# Shaping a minibinder to the surface of a NUDIX hydrolase

The surface covered by the binder consisted mostly of loops, along with parts of strands and helices, and mixed aromatic side chains with charged ones. It belonged to a NUDIX hydrolase from Bacillota, and the binder was a small protein of 80 residues. Nothing here was measured in the laboratory: structures and binding effects alike were computational predictions.

Target sequence: MRMECALMSELIDLYNQDRQSLCRKVDRNAYLFQPNEFMMYVLAILENEEGKFLVTRRSLNKKWAAGAWEMPGGGAKSGETSEEAIQREVKEETNLDVQNGQVVYSYFNEDETRHDNYFVDIYRFKFDFKLSDVTLNAKESIDCKFVSLEELVTMHKDQPFLHFERIMKALQQKK

Starting binder sequence: SANYNRVKAALEANPDLAPALESLDDGVFKYDKDNRLYLKSEKAGIVYDFKTETVTAISVEEAKELFANKDFDEDAAEDF

Here is the predicted structure of the unmutated complex.
């Protein structure tokens, strides 16, 4: 059964360049971000005890970057903290429960032509989990695997890995 | 994002692009680094230029080749 989207909206909060809430909720799918207005995105580096990272492959039904490899994440919903957003995204995409994560890297993007204004908090979680602990949401992802850092670099050379340069910067951060 | 609505409006203004409009919800897209969006489906391909707010048809075969070979902006975070 397909629901009409006319009554459904994806509400997000607007933030300024200092990451302070502007106390405004907007429909993510209709709002053209103005200068100094940003939405929040979150991204998770999920590392197992062997030092390998979980990567997921976007569904072929995704309109943007279908079939591309990435790490779990997405846009924060209105009312969520950064940590709440990453916990929800990881749970929705992988069925893993993560807690006590720390942001290891953040960056802003602002584009006056595309109105593509956001900041991203990249979290790193290290815990004992196996690939069999992962249950993908087929609407979001069609495949997953563990990769070493060297394998991640090789994947990017063969096909661009989403957010690769930002992830590499995040992995270079010291505790 | 509202960029879907911008592309839809440009397609609605161009009746000759009806196959692309029909494919808007079923196609896939990528951004390039020069403020363009490329969309391909089984029936249509388009390029949308954000600076001029114009849409241009490209063949399905050209769209497939571009998606395989062009250096797209893979750091964009927003779904279409």
């Amino acid at each position: 059964m397909r629901m009409e989207c006319a009554l459904m909206s994806e509400l997000i909060d607007l933030y300024n360049q200092d990451r302070q809430s502007l106390c405004r909720k907007v429909d993510r799918n209709a709002y053209l971000f103005q200068p100094n207005e940003f939405m929040m995105y979150v991204l998770a580096i999920l590392e197992n005890e062997e030092g390998k990272f979980l990567v997921t492959r976007r569904s072929l039904n995704k309109k943007w970057a279908a079939g591309a490899w990435e790490m779990p994440g997405g846009g924060a919903k209105s009312g969520e903290t950064s940590e709440e957003a990453i916990q929800r995204e990881v749970k929705e995409e992988t069925n893993l429960d993560v807690q006590n994560g720390q942001v290891v890297y953040s960056y802003f993007n602002e584009d006056e032509t595309r109105h593509d204004n956001y900041f991203v908090d990249i979290y790193r979680f290290k815990f004992d989990f196996k690939l069999s602990d992962v249950t993908l949401n087929a609407k979001e992802s069609i495949d997953c695997k563990f990769v070493s850092l060297e394998e991640l670099v090789t994947m990017h050379k063969d096909q661009p890995f989403l957010h690769f340069e930002r992830i590499m910067k995040a992995l270079q951060q010291k505790k | 994002s509202a960029n879907y609505n911008r592309v839809k409006a440009a397609l609605e203004a161009n009746p000759d692009l009806a196959p692309a409009l029909e494919s808007l919800d079923d196609g896939v897209f990528k951004y390039d680094k020069d403020n363009r969006l490329y969309l391909k489906s089984e029936k249509a391909g388009i390029v949308y230029d954000f600076k001029t707010e114009t849409v241009t048809a490209i063949s399905v075969e050209e769209a497939k080749e571009l998606f395989a070979n062009k250096d797209f902006d893979e750091d964009a975070a927003e779904d279409f």

A script chose the edits. Each design changed a single residue of the reference, meaning the best design up to that point, and was compared with it.

## The binder's terminal loops

The first edit was Ala77Phe, in the binder's C-terminal loop. The alanine lay against target Tyr41 and Tyr118, with a hydrogen bond from its backbone to Tyr41. The design was predicted to bind more tightly and became the reference. Phenylalanine gave up that bond but kept both tyrosines as neighbours and reached target Leu43, Val120 and His163. Its ring probably filled a largely hydrophobic pocket that a methyl group had left open.

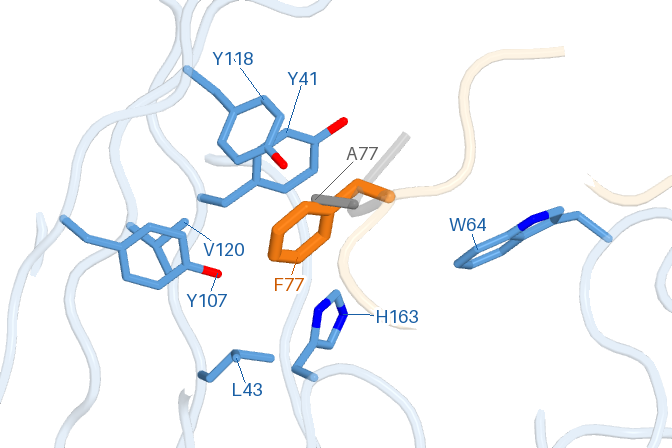
Ala77Phe, with the old side chain in gray, the new one in orange, and target residues including Tyr41, Leu43, Tyr118 and Val120 in blue. In every panel, a dashed line is a polar contact in that particular model; the text follows the consensus of the predictions, so the two can differ.

Asp73Glu lengthened an acid in the same loop that formed a salt bridge with target Arg114. Computed binding hardly moved, and Asp73 stayed. The glutamate found no lasting partner on the target, which suggested that this salt bridge contributed little or that small shifts nearby made up for it.

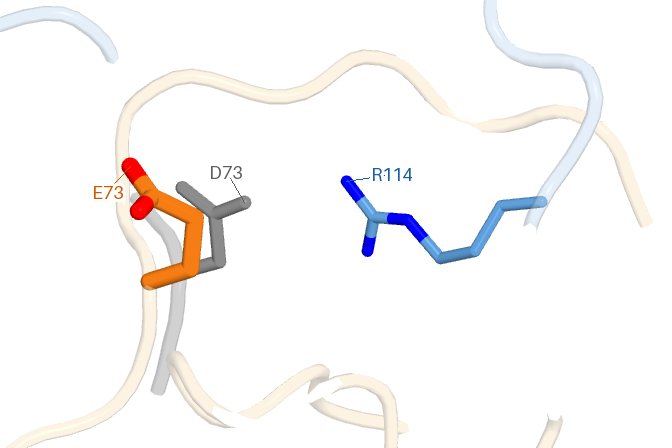
Asp73Glu beside target Arg114.

At the other end of the chain, Ser1Tyr replaced a residue whose backbone was hydrogen-bonded to that of target Asn29. Expected affinity remained about the same, so the edit was not kept. Tyrosine preserved the bond and leaned against target Arg28 and Asn29. Extra contact at a chain end, where residues tend to be mobile, may have been worth little.

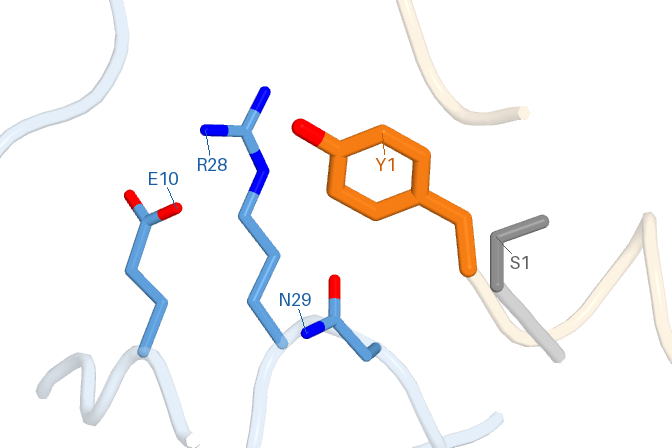
Ser1Tyr with target Glu10, Arg28 and Asn29.

Phe77Tyr added a hydroxyl to the ring seated among target Tyr41, Leu43, Tyr118, Val120 and His163. This design was predicted to bind about as tightly as the reference, which retained Phe77. Tyrosine gained a hydrogen bond to target Tyr107 and lost touch with Leu43. The pocket seemed to accept either ring, with the new bond perhaps only repaying the cost of burying a polar group.

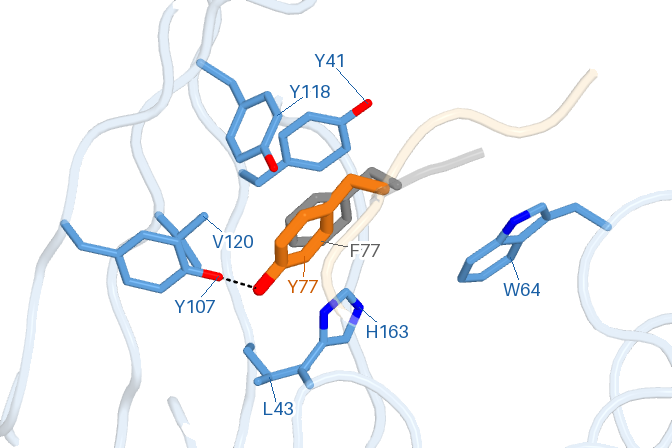
Phe77Tyr among target residues including Tyr41, Leu43, Tyr107 and Tyr118.

## Where binder loops meet target loops

Phe50Asp put an acid in place of a binder loop residue that rested on target Thr113 and Arg114. Computed binding went down, and the edit was dropped. Aspartate only grazed those residues. Although an acid near an arginine can form a salt bridge, none appeared, and the short side chain probably could not replace the broad contact surface of the ring.

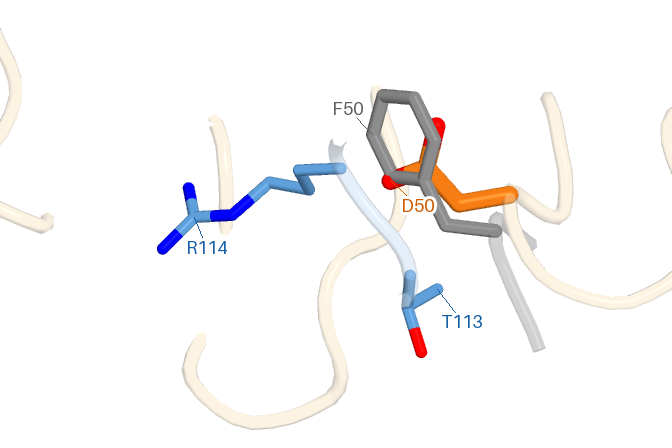
Phe50Asp next to target Thr113 and Arg114.

Glu74Lys reversed a charge in the C-terminal loop. The glutamate was hydrogen-bonded to target His156 and the backbone of Phe161, while its own backbone paired with that of target His163. The edit was predicted to leave binding essentially unchanged and was not adopted. Lysine lost the bonds to His156 and Phe161 but kept the backbone pairing and settled against target Pro160. A new salt bridge from binder Glu78 to target Lys62 may have helped offset the loss.

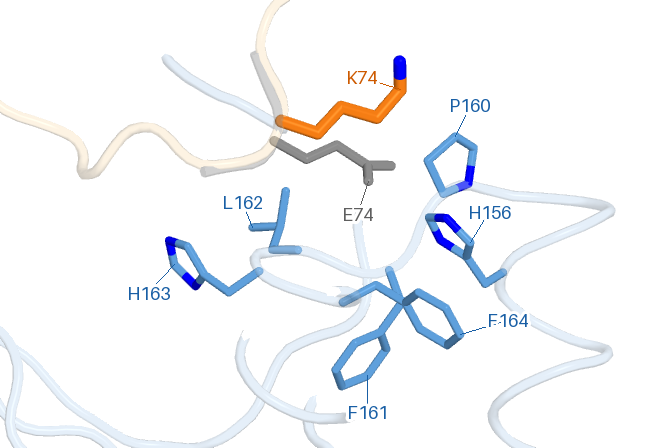
Glu74Lys with target residues including His156, Pro160, Phe161 and His163.

Asn35Pro changed a binder loop residue in contact with target Thr113. No clear change in affinity was expected, and Asn35 remained. Proline touched both Thr113 and Arg114 of the target. The loop apparently tolerated a more rigid residue without profiting from it.

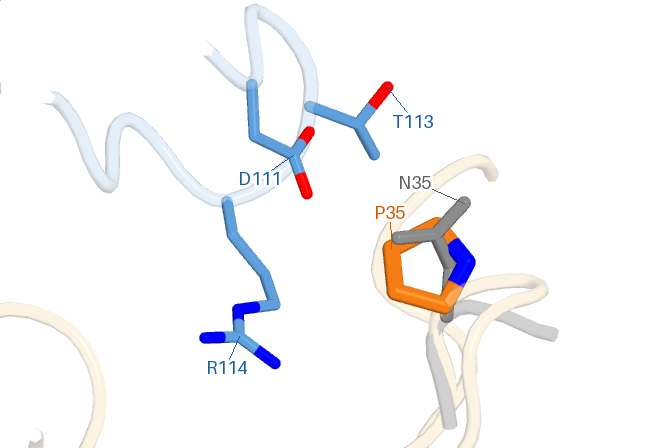
Asn35Pro near target Asp111, Thr113 and Arg114.

Asp79Ile removed a binder acid that sat close to another negative charge, target Asp116. Computed binding held level, so the reference kept Asp79. Isoleucine rested against Asp116, while binder Glu74 lost its hydrogen bonds to target His156 and Phe161. Any relief from charge repulsion may have been cancelled by those losses.

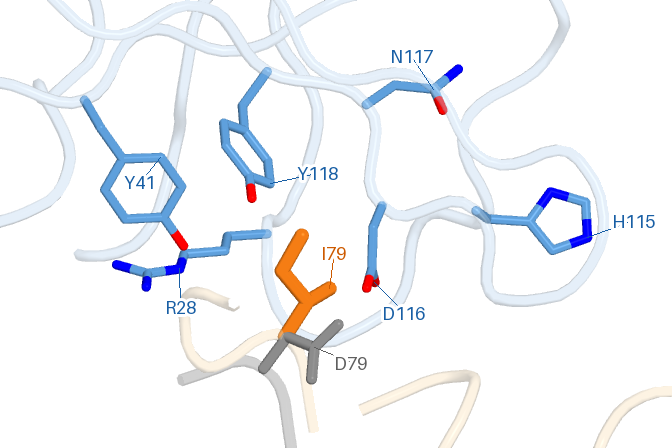
Asp79Ile with target residues including Arg28, Tyr41 and Asp116.

## The first strand and the acidic tail

Lys30Trp altered the binder's first strand, where the lysine made only glancing contact with target Trp64. The edit was predicted to boost binding, and it joined Phe77 in the reference. Tryptophan spread across target Ala65, Ala68, Pro160 and Leu162, and the adjacent binder Phe29 gained a backbone hydrogen bond with Ala65. The large indole probably covered a nonpolar patch that the flexible, charged lysine had left unused.

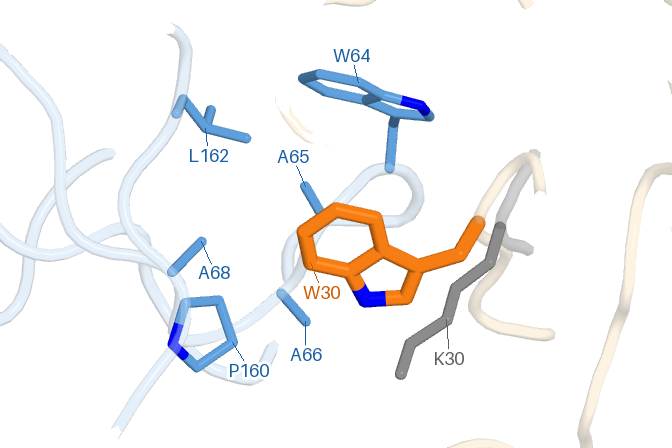
Lys30Trp with target residues including Ala65, Ala68, Pro160 and Leu162.

In the tail of the C-terminal loop, Glu78Met replaced a residue that formed a salt bridge with target Arg58, lay against Trp64 and made a backbone hydrogen bond to Arg28. The resulting design was predicted to bind more weakly and was set aside. Methionine exchanged those contacts for one with target Asp116, and binder Trp30 lost much of its patch. The acid may have helped position the tail near the target's basic residues.

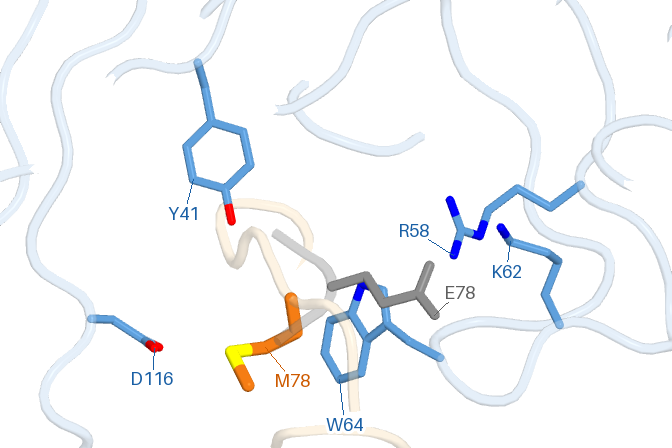
Glu78Met with target residues including Arg58, Trp64 and Asp116.

Phe29Thr changed a strand residue whose backbone was hydrogen-bonded to target Lys63 and Ala65, and which also pressed against Lys63 and Trp64. This edit was expected to reduce affinity, so Phe29 stayed. Threonine maintained the backbone pairing and added a hydrogen bond to the backbone of Lys63, but the packing disappeared. Although threonine generally suits strands, its polar contact seemed a poor substitute for an aromatic surface.

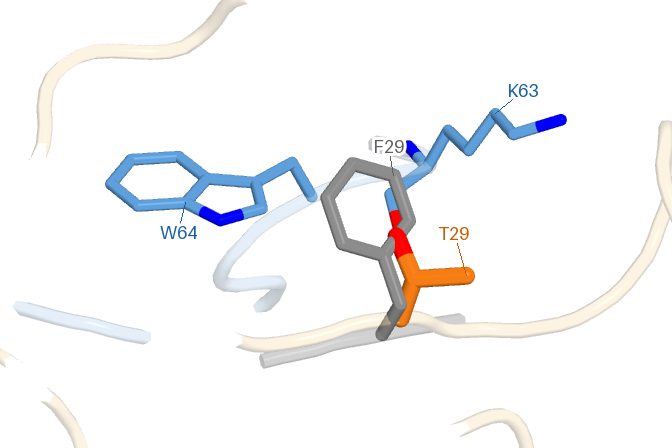
Phe29Thr beside target Lys63 and Trp64.

One position earlier, Val28Glu replaced a side chain that only brushed target Leu60, Lys62, Lys63 and Ala66. Computed binding went up, and Glu28 was carried forward with Trp30 and Phe77. The glutamate made firmer contact with Ala66, while the backbones of binder Ser1 and Ala76 gained hydrogen bonds to target Asn29 and His163, respectively. A negative charge may have suited the nearby lysines, but it formed no salt bridge, and the contacts did not fully explain the gain.

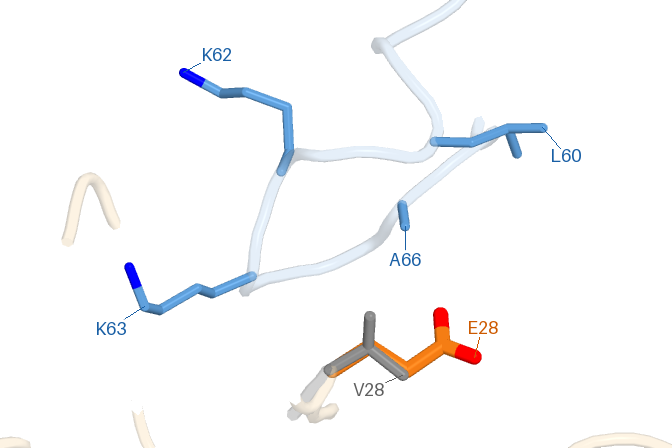
Val28Glu with target Leu60, Lys62, Lys63 and Ala66.

## Along the C-terminal loop and around target Trp64

Glu74Lys was then made in the updated reference. Here the glutamate had the same hydrogen bonds to target His156, Phe161 and His163 as before, and also nestled against Phe161. The edit was predicted to diminish binding and was discarded. Lysine again kept the backbone pairing with His163 and touched target Pro160, while binder Glu28 lost contact with target Ala66. The more closely fitted glutamate may have been costlier to remove, a reminder that an edit's effect can depend on the surrounding sequence.

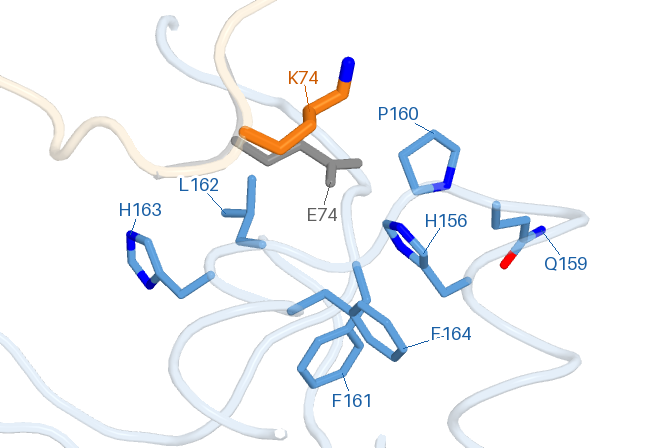
Glu74Lys alongside target residues including His156, Gln159, Phe161 and His163.

Asp79Gln neutralized an acid that, in this reference, formed salt bridges with target Arg28 and Lys62 while lying near target Glu10. The design was predicted to bind more weakly, leaving Asp79 in place. Glutamine retained only faint contact with Arg28, so the lost salt bridges were the likely cause. That reading also fitted the neutral result of Asp79Ile, made when the aspartate lacked those partners.

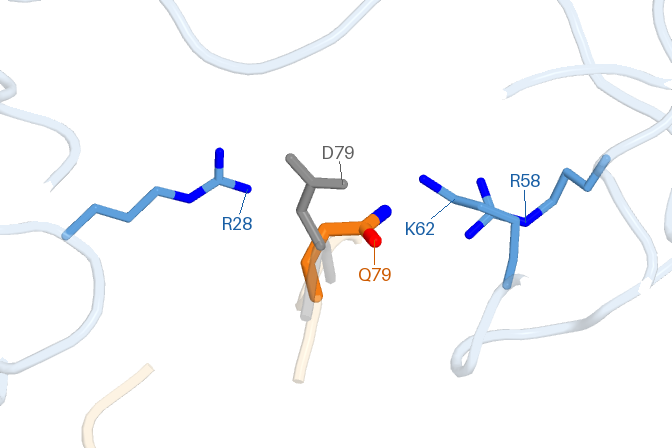
Asp79Gln near target Arg28, Arg58 and Lys62.

Glu78Gly removed a side chain whose contact in this reference was with target Trp64. Computed binding went down, and the reference stood. Glycine scarcely reached Trp64, and binder Ala76 lost its backbone hydrogen bond to target His163. Less contact and a more flexible tail could both have contributed.

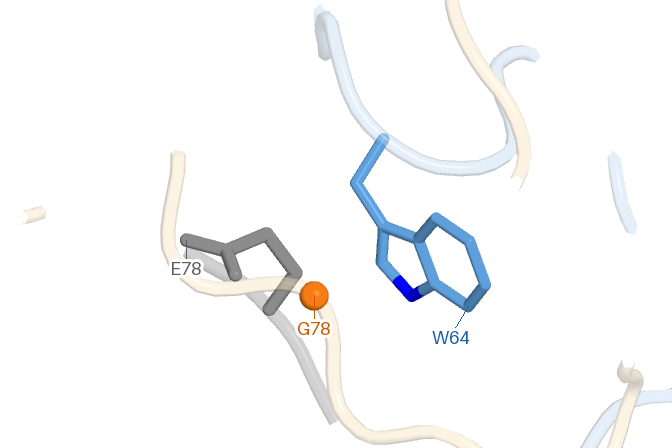
Glu78Gly beside target Trp64.

Glu78Gln exchanged that same glutamate, lying against target Trp64, for an amide of nearly equal size. The edit was expected to reduce affinity sharply and was rejected. Like methionine, glutamine left Trp64 for target Asp116. Every replacement tried here lacked the negative charge, which pointed to a role for the acid. However, Glu78 had no salt bridge in this reference, and the contacts did not explain the size of the drop.

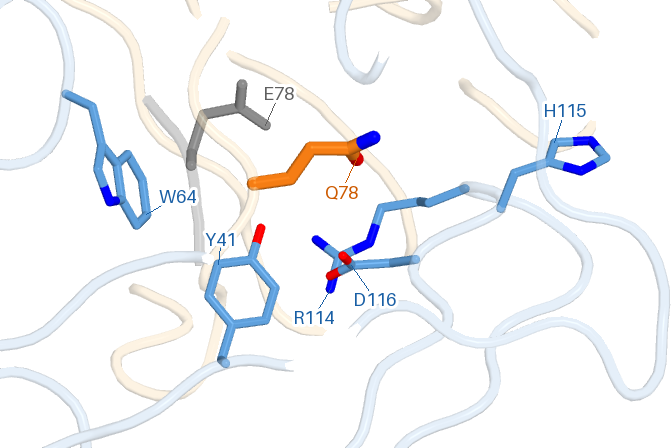
Glu78Gln with target residues including Tyr41, Trp64 and Asp116.

Trp30Lys restored the starting residue where the indole covered target Ala65, Ala68, Pro160 and Leu162. This design was predicted to bind far more weakly, so Trp30 was retained. Lysine once more only skimmed target Trp64, and binder Glu28 lost its contact with target Ala66. The reversal supported the inference that covering the nonpolar patch mattered.

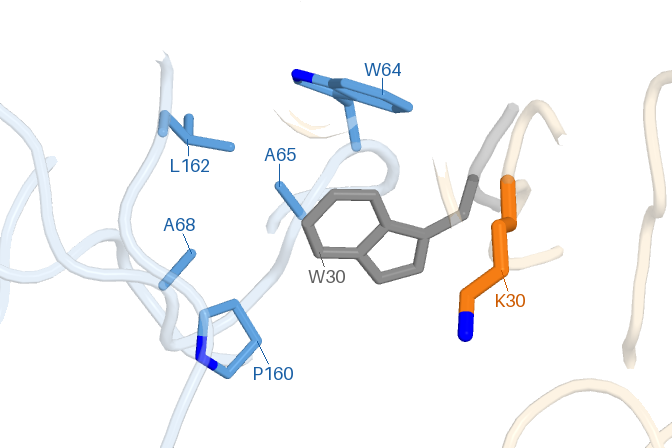
Trp30Lys with target Trp64, Ala65, Ala68, Pro160 and Leu162.

## The interface as a whole

The best design combined Val28Glu, Lys30Trp and Ala77Phe. It was predicted to bind far more tightly than the starting binder, and its interface was modelled with confidence.

Final binder sequence: SANYNRVKAALEANPDLAPALESLDDGEFWYDKDNRLYLKSEKAGIVYDFKTETVTAISVEEAKELFANKDFDEDAFEDF

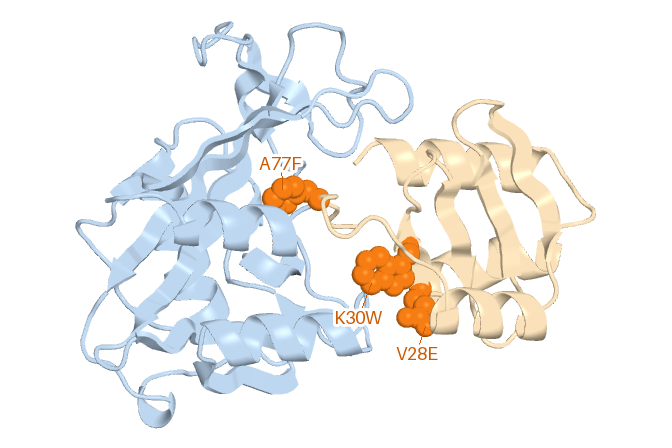
The whole final complex, with the target in pale blue, the binder in pale orange, and the side chains changed by Val28Glu, Lys30Trp and Ala77Phe as orange spheres.

The predictions favored large aromatic side chains at two nonpolar sites. Binder position 77 took phenylalanine or tyrosine in the pocket around target Tyr41, Tyr118 and Val120, and position 30 took tryptophan over target Ala65, Ala68, Pro160 and Leu162. Phenylalanine was also preferred at binder position 29, against target Lys63 and Trp64, and at position 50, against target Arg114.

Around these rings, the predictions favored acids: binder Glu28 beside target Ala66, Glu74 at target His156, Glu78 against target Trp64, and Asp79 paired with target Arg28 and Lys62. The edits tried at binder positions 1, 35 and 73 made little computed difference. The changes to avoid were replacing the interface rings with small or charged side chains and, once the other contacts were in place, removing or reversing the negative charge at binder positions 74, 78 and 79.